The target is a bacterial pyridoxine/pyridoxamine 5'-phosphate oxidase. Its binding site combines a stretch of strands and loops with a neighboring helix that carries a tryptophan.

Target sequence: MTTSTDRGQQIQKLRELIADISCGMLTTIDQNGRLHSCPMYKSGDINSEGAIWFFTSANTQKADDIKRNQQVNVSFTSPDKQRYVSVSGTAELVKDRNKMQEQWQPELQTWLPKGLDEPDLVLLKVNIHKVDYWDSPSSIHPQTIGVNSR

The starting design is a helical minibinder of 68 residues: MTERELTRLFEPLFTLLHQLDLDARRRAIERGREILRAQPDEHRPVRAAAYRRLDAAEREDEREERRR

Modelled complex:
């Protein structure tokens, strides 16, 4: 029997796995059907919706990519800790003022002094469908978390 | 501000530049230069390293703009 507690425990584990990793590599599918990756500074914490959030500009190649094909992967790595996390999911752009305020981090204000009024600023939301992770030096097989979006 | 604090302050910037558009990157780069100009001379090596990264990012933007 699957319960809401199981989903909550899965989200909490993912949160712990990436809490100290500030940057992930976002992989999108480009206009030619090829994979493209870029570094992304992680915004906030994984919320109860089971999503990872990034601030970005709407006028970027990655934003165009996810509009055409929402399938993405986000990887987080901490080689010093022998920790590797692969997140598969779907992405969408979110321009909801309340969500943007919830995800806003104080250190962003230094570099984006207009705050939420920065032109073309949006959230990139990754709805998490599957997480594979390695967090032991002796493990060669991933542990898998199935996280369903709400 | 201490050297360590300055280094920590700039780390988010250099990741964020990858996820911002050209106009936002230019504004953030100039903001970084403003902050560095306000730092005391005792932080000169950290300031120099940060300036080099900001200059490199600006040169990349200029090259990308010319390819259009």
């Amino acid at each position: 029997m699957t319960t809401s507690t199981d989903r909550g425990q899965q989200i909490q584990k993912l949160r712990e796995l990436i809490a100290d990793i500030s940057c992930g590599m976002l992989t999108t599918i480009d206009q030619n059907g090829r994979l493209h990756s870029c570094p992304m500074y992680k915004s906030g914490d994984i919320n109860s919706e089971g999503a990872i959030w990034f601030f970005t500009s709407a006028n970027t190649q990655k934003a165009d990519d996810i509009k055409r094909n929402q399938q993405v992967n986000v990887s987080f790595t901490s080689p010093d800790k022998q920790r590797y996390v692969s997140v598969s999911g779907t992405a969408e752009l979110v321009k909801d003022r309340n969500k943007m305020q919830e995800q806003w981090q104080p250190e962003l204000q230094t570099w984006l002094p207009k705050g939420l009024d920065e032109p073309d600023l949006v959230l990139l939301k990754v709805n998490i469908h599957k997480v594979d992770y390695w967090d032991s030096p002796s493990s060669i097989h991933p542990q898998t978390i199935g996280v369903n979006s709400r | 501000m201490t050297e360590r604090e300055l280094t920590r302050l700039f780390e988010p910037l250099f990741t964020l530049l990858h996820q911002l558009d050209l106009d936002a990157r230019r504004r953030a780069i100039e903001r970084g230069r403003e902050i560095l100009r306000a730092q005391p001379d005792e932080h000169r090596p950290v300031r120099a390293a940060a300036y080099r990264r900001l200059d490199a990012a600006e040169r990349e933007d200029e090259r990308e703009e010319r390819r259009r």

The binder's first helix lies across target Pro39, Met40 and Tyr41 and ends beside target Phe55, Thr56 and Ser57. Its first and second helices both meet target Trp111. All structures here are models, and the effects on binding are estimates that no experiment has checked. Each step applies one or more swaps to the current lead, initially the starting design.

The first step is D21S/R31S/G32R. Binder Asp21 hydrogen-bonds through its backbone to target Ser57, while Arg31 rests on target Trp111 and Gly32 grazes it. Computed binding goes down sharply. The variant has no reliable placement on the target, so the damage cannot be traced to one swap.

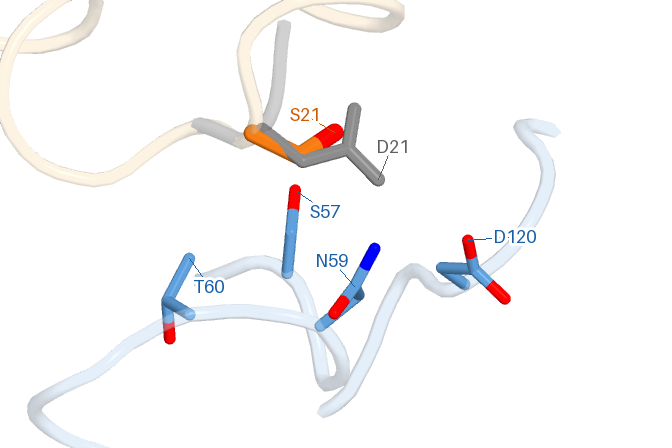
D21S near target Ser57, Asn59, Thr60 and Asp120, with the old side chain gray, the new one orange and target residues blue. Only one of the repeated predictions is pictured each time, with dashes for its possible hydrogen bonds; some don't hold up in repeat predictions, and the text doesn't count them.

In L9A/T15V/A28M, binder Leu9 starts against target Thr110 and Trp111, Thr15 against target Cys23 and Pro39 through Tyr41, and Ala28 just within reach of the tryptophan. The variant scores below the current lead. Val15 keeps the same partners and Met28 reaches target Trp111 and Leu112, but Ala9 hardly meets the target, making the lost leucine packing a plausible cause.

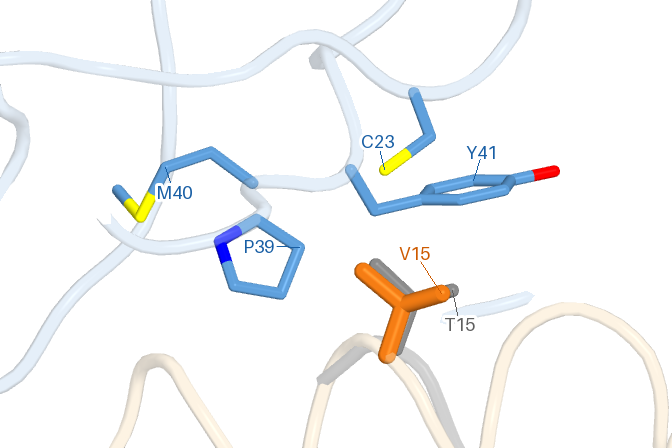
T15V beside target Cys23, Pro39, Met40 and Tyr41.

L9F/L13I/D21L replaces two binder leucines on target Trp111 and the aspartate on target Ser57. It is predicted to impair binding severely. No dependable pose emerges; the reshaped side chains may fit the tryptophan poorly, or leucine may not suit the polar surroundings of position 21.

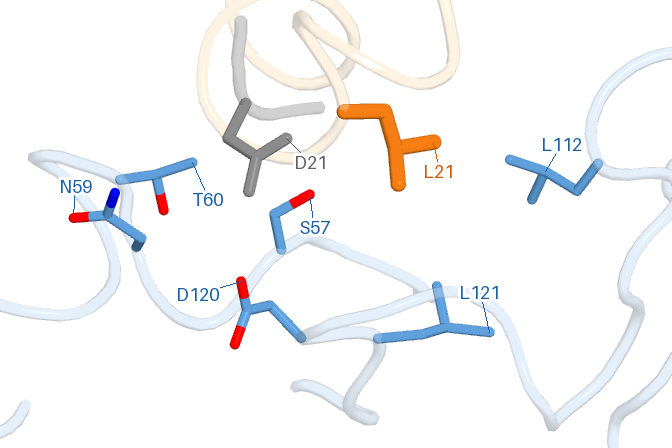
D21L overlaid on the earlier design's pose, near target Ser57, Asn59 and Asp120.

Q19Y changes a binder glutamine that lies against target Met40 and Tyr41 and hydrogen-bonds to the backbone of Tyr41 and Phe55. The swap is expected to hurt. Tyrosine still bonds to target Phe55 but loses Tyr41, and binder His18 loses its bond to target Lys62. A slim amide, with separate donor and acceptor groups, probably bridges the two strands better than a bulky phenol.

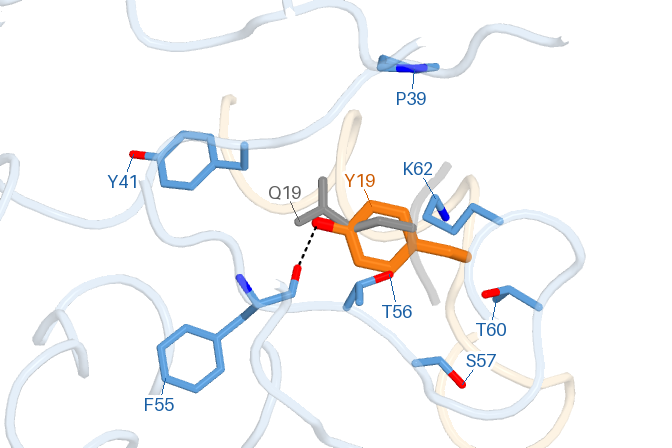
Q19Y among target Tyr41, Phe55, Thr56 and Lys62.

Next, L20R puts arginine in place of the binder loop leucine that touches target Leu112. Computed binding goes far down, and the complex has no trustworthy arrangement. A charge is likely unwelcome against this nonpolar neighbor.

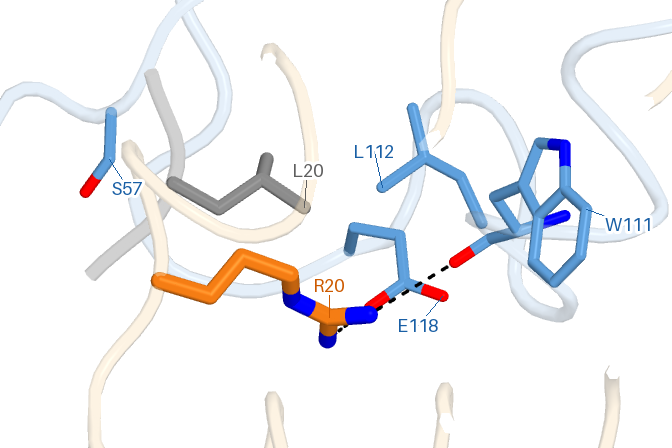
L20R with target Ser57, Trp111, Leu112 and Glu118.

A28M alone lengthens the binder alanine that skims target Trp111. It scores about level with the current lead and is not kept. Methionine adds packing on target Trp111 and Leu112, perhaps offset by a lost backbone bond between binder Gln19 and target Ser57. This suggests that L9A, T15V or both lie behind the earlier decline.

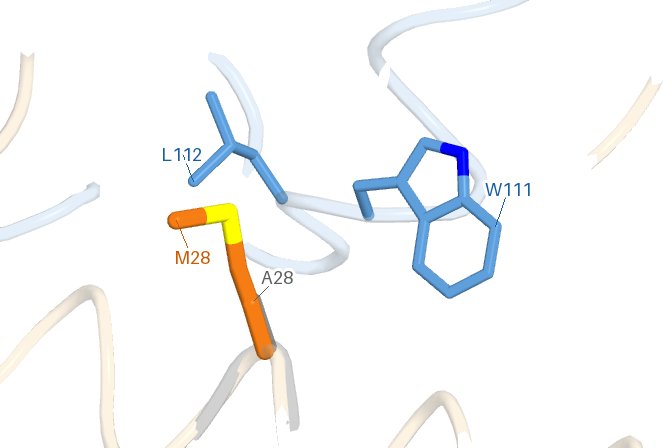
A28M next to target Trp111 and Leu112.

F10I/Q19R/D21E alters binder Phe10 on target Trp111, the strand-bridging Gln19, and Asp21, which sits near target Asp120. The set is predicted to diminish binding greatly. With no credible pose to inspect, loss of the glutamine's hydrogen bonds is only one candidate explanation.

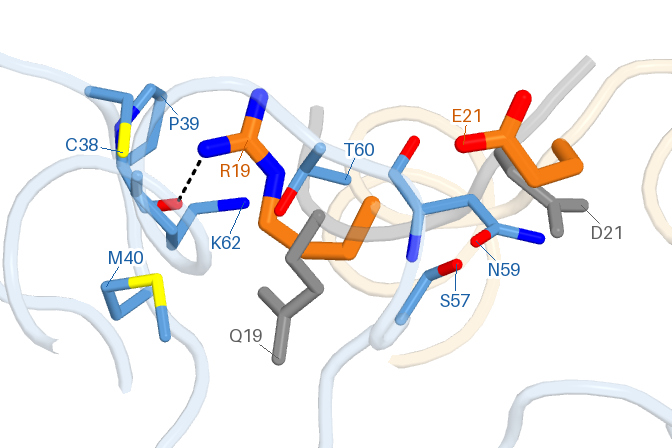
Q19R and D21E near target Pro39, Met40, Ser57 and Lys62.

The step L16E/Q19K/R31E involves binder Leu16, nestled among target Tyr41, Leu108 and Trp111, along with Gln19 on the strands and Arg31 on the tryptophan. It scores far below the current lead and yields no convincing complex. Burying a carboxylate at position 16 is probably costly, though the other swaps may contribute.

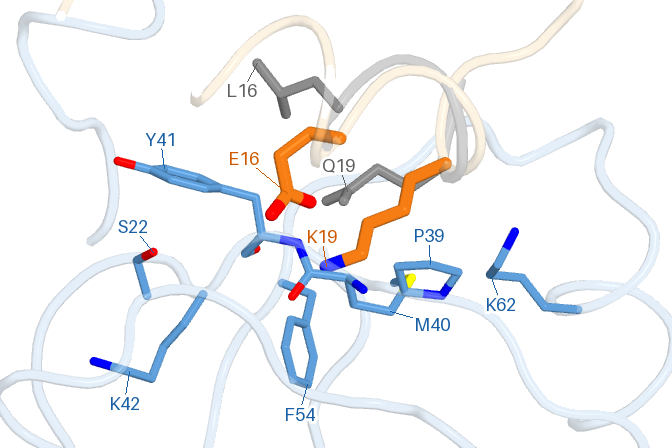
Q19K and L16E superimposed on the earlier design's pose, with target Met40, Tyr41, Lys42 and Lys62.

L20T shortens the binder side chain facing target Leu112. This is expected to hurt a great deal. Thr20 makes no lasting contact, binder Leu16 leaves target Leu108, and binder Gln19 loses its bond to target Tyr41. A sizable hydrophobic residue at position 20 seems to keep the adjoining helix seated.

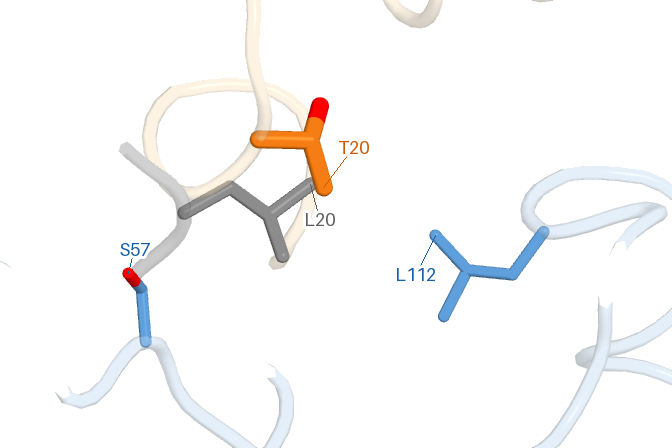
L20T beside target Ser57 and Leu112.

G32L adds a side chain where the binder's second helix just brushes target Trp111. Computed binding goes down steeply, leaving the binder's placement uncertain. Glycine probably leaves room for the indole ring that leucine would crowd.

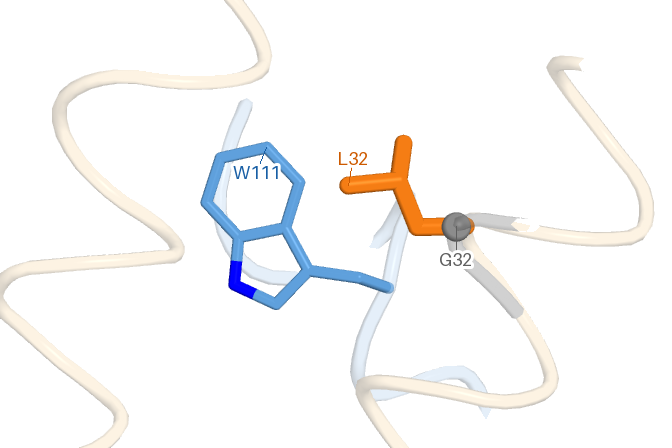
G32L and target Trp111.

P12L replaces a proline in the binder's first helix that leans on target Tyr41. The swap is predicted to improve binding, and this variant becomes the current lead. Leu12 retains that contact and extends to target Glu107, Leu108 and Trp111. It likely fills space between the two aromatic rings, and removing proline may also steady the helix.

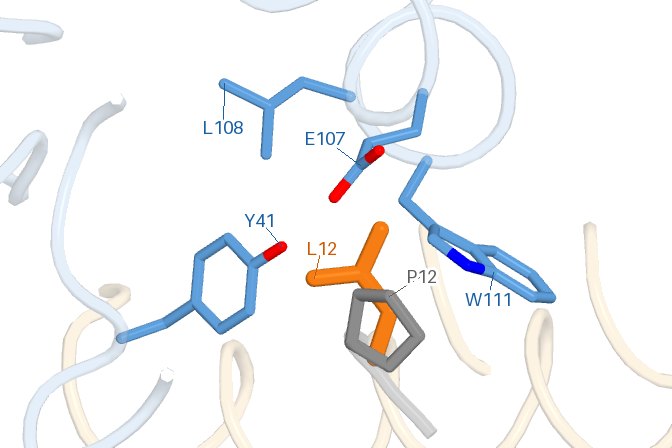
P12L among target Tyr41, Glu107, Leu108 and Trp111.

With Leu12 in place, L16V/D21R/A28F changes binder Leu16 on target Leu108 and Trp111, Asp21 on target Ser57 and Asn59, and Ala28 at the tryptophan's edge. The result scores far below the current lead. No pose is reliable enough to show whether the shorter valine, the reversed charge or the added ring is responsible.

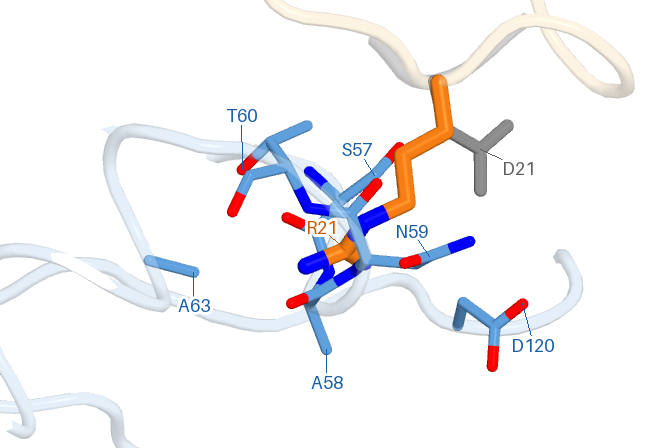
D21R placed on the earlier design's pose, near target Ser57, Asn59 and Asp120.

L9T/Q19I/A28R exchanges binder Leu9 and Ala28, both by target Trp111, and Gln19 on the strands. It is predicted to impair binding heavily, and the modeled complex is unsettled. Isoleucine cannot supply the glutamine's side-chain hydrogen bonds, and more polar neighbors may suit the tryptophan poorly.

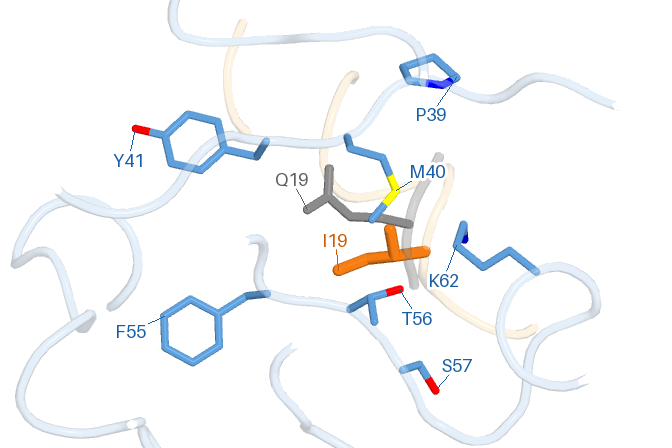
Q19I with target Met40, Tyr41, Phe55 and Thr56.

In L9F/A24L/G32N, binder Leu9 begins on target Thr110 and Trp111, while Ala24 and Gly32 lightly touch target Ser57 and Trp111, respectively. Computed binding goes down by a wide margin. There is no clear docking arrangement, but all three residues grow, so crowding is a reasonable guess.

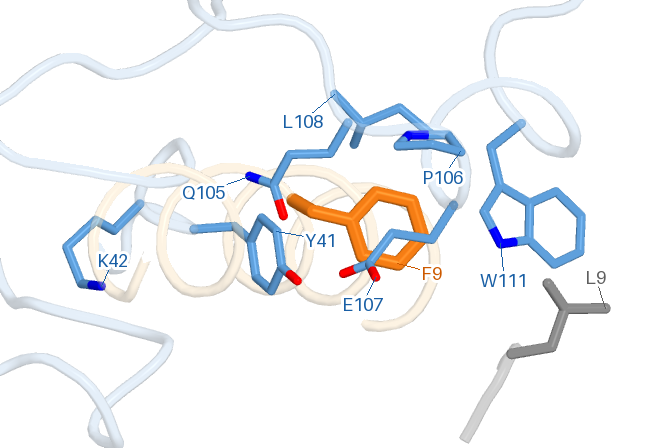
L9F overlaid on the earlier design's pose, with target Tyr41, Glu107, Leu108 and Trp111.

T15I/L20F/E30R covers binder Thr15, now on target Cys23 and Tyr41, Leu20 on target Leu112, and Glu30, which has no regular partner on the target. Together the swaps are predicted to boost binding, and all three pass into the current lead. Ile15 adds target Met40, while Phe20 keeps target Leu112 and gains Phe55, Thr56, Ser57 and Leu121. Binder Arg30 stays out of the interface. Fuller hydrophobic packing is the likely reason, although no swap is tested separately.

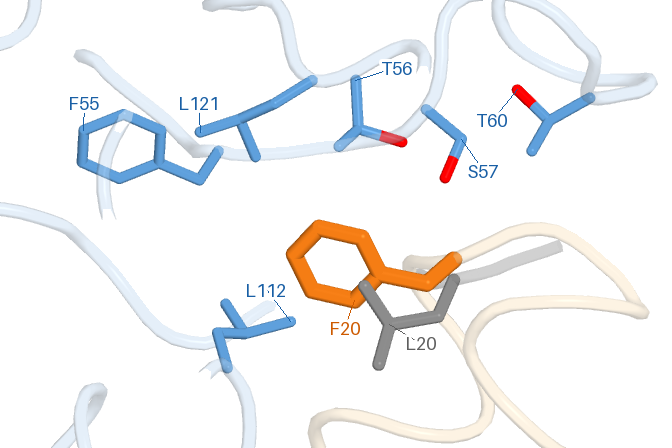
L20F among target Phe55, Thr56, Ser57, Leu112 and Leu121.

L12M/Q19K/F20W revisits binder Leu12 on target Tyr41, Glu107 and Trp111, Gln19 on the strands, and Phe20 between the strands and target Leu112. The combination is expected to hurt substantially. Met12 keeps its partners, but Trp20 loses target Phe55. Binder Lys19 trades the bonds to target Tyr41 and Phe55 for one to Pro39 and sits near the like-charged target Lys62. Broken hydrogen bonds and repulsion probably contribute, and the larger ring may too.

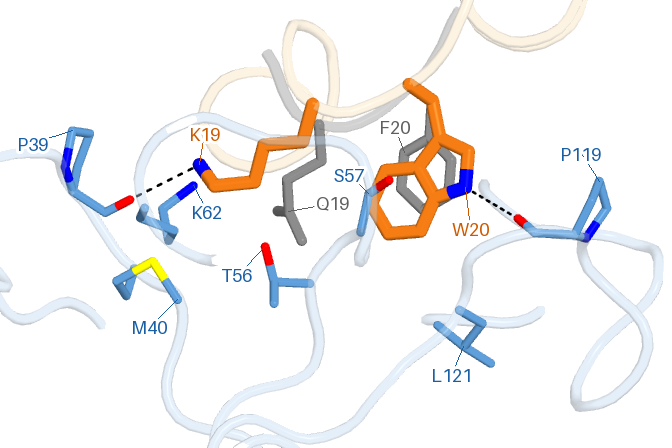
Q19K and F20W near target Pro39, Lys62 and Leu121, with the old binder superimposed on the new pose.

A28M/P45E/R47I pairs the swap of binder Ala28, marginally touching target Trp111, with two in the third helix that have no consistent target contact. It scores above the current lead and takes its place. Met28 again meets target Trp111 and Leu112, while binder Glu45 and Ile47 remain off the interface. Since A28M alone makes little difference in the starting design, the contacts do not fully explain the gain. Methionine may fit better alongside Phe20, or the other swaps may favor the binder's fold.

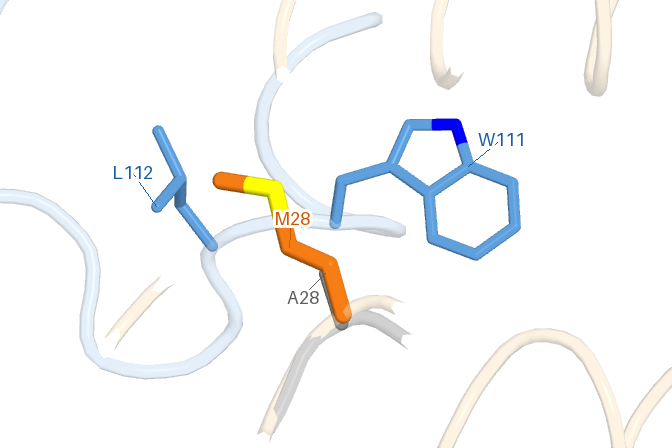
A28M alongside target Trp111 and Leu112.

L9I/L12R/L13Q replaces three binder leucines around target Trp111, with Leu9 also on target Thr110 and Leu12 on target Tyr41 and Glu107. Computed binding goes down. Ile9 loses the threonine and Arg12 loses the tryptophan, though Gln13 still touches it. Thinner nonpolar cover around the indole is a likely cause.

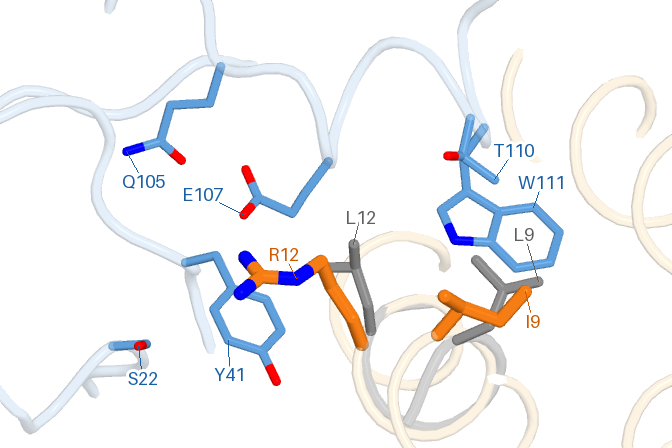
L12R and L9I with target Tyr41, Glu107, Thr110 and Trp111.

The best design overall carries P12L/T15I/L20F/A28M/E30R/P45E/R47I. It scores far above the starting design, and its interface is modeled with confidence.

Final sequence: MTERELTRLFELLFILLHQFDLDARRRMIRRGREILRAQPDEHREVIAAAYRRLDAAEREDEREERRR

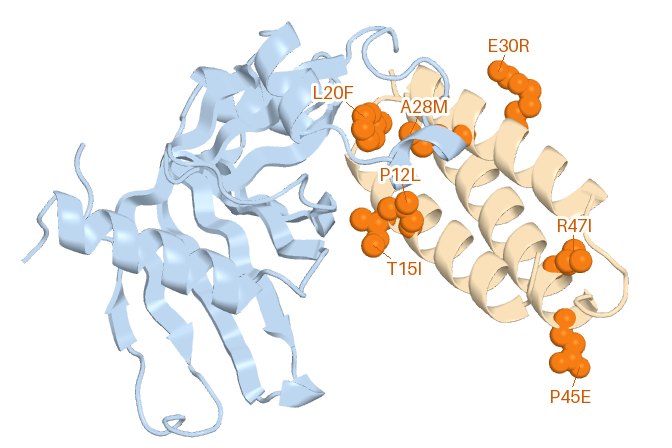
The whole final complex, with the target pale blue, the binder pale orange and side chains that differ from the start as orange spheres.

The predictions favor a binder that wraps target Trp111 in mostly nonpolar side chains: Leu9, Phe10, Leu12, Leu13, Leu16, Met28 and Ile35, joined by Arg31, with Gly32 apparently leaving room for the ring. Leucine at position 12 is the only gain shown by a single swap. Along the target's strands, they favor glutamine at binder position 19 for its backbone-directed hydrogen bonds, flanked by hydrophobic residues at 15 and 20, where the best design has isoleucine and phenylalanine. At the rim, binder His18 and Asp21 hydrogen-bond through their backbones to target Lys62 and Ser57, and binder Arg27 forms a salt bridge with target Glu118.

The same predictions argue against a charged or small polar residue at binder position 20, bulk at 32 and replacing Gln19. Shorter or more polar side chains in place of the leucines around the tryptophan also look unfavorable, though that evidence comes only from combined swaps.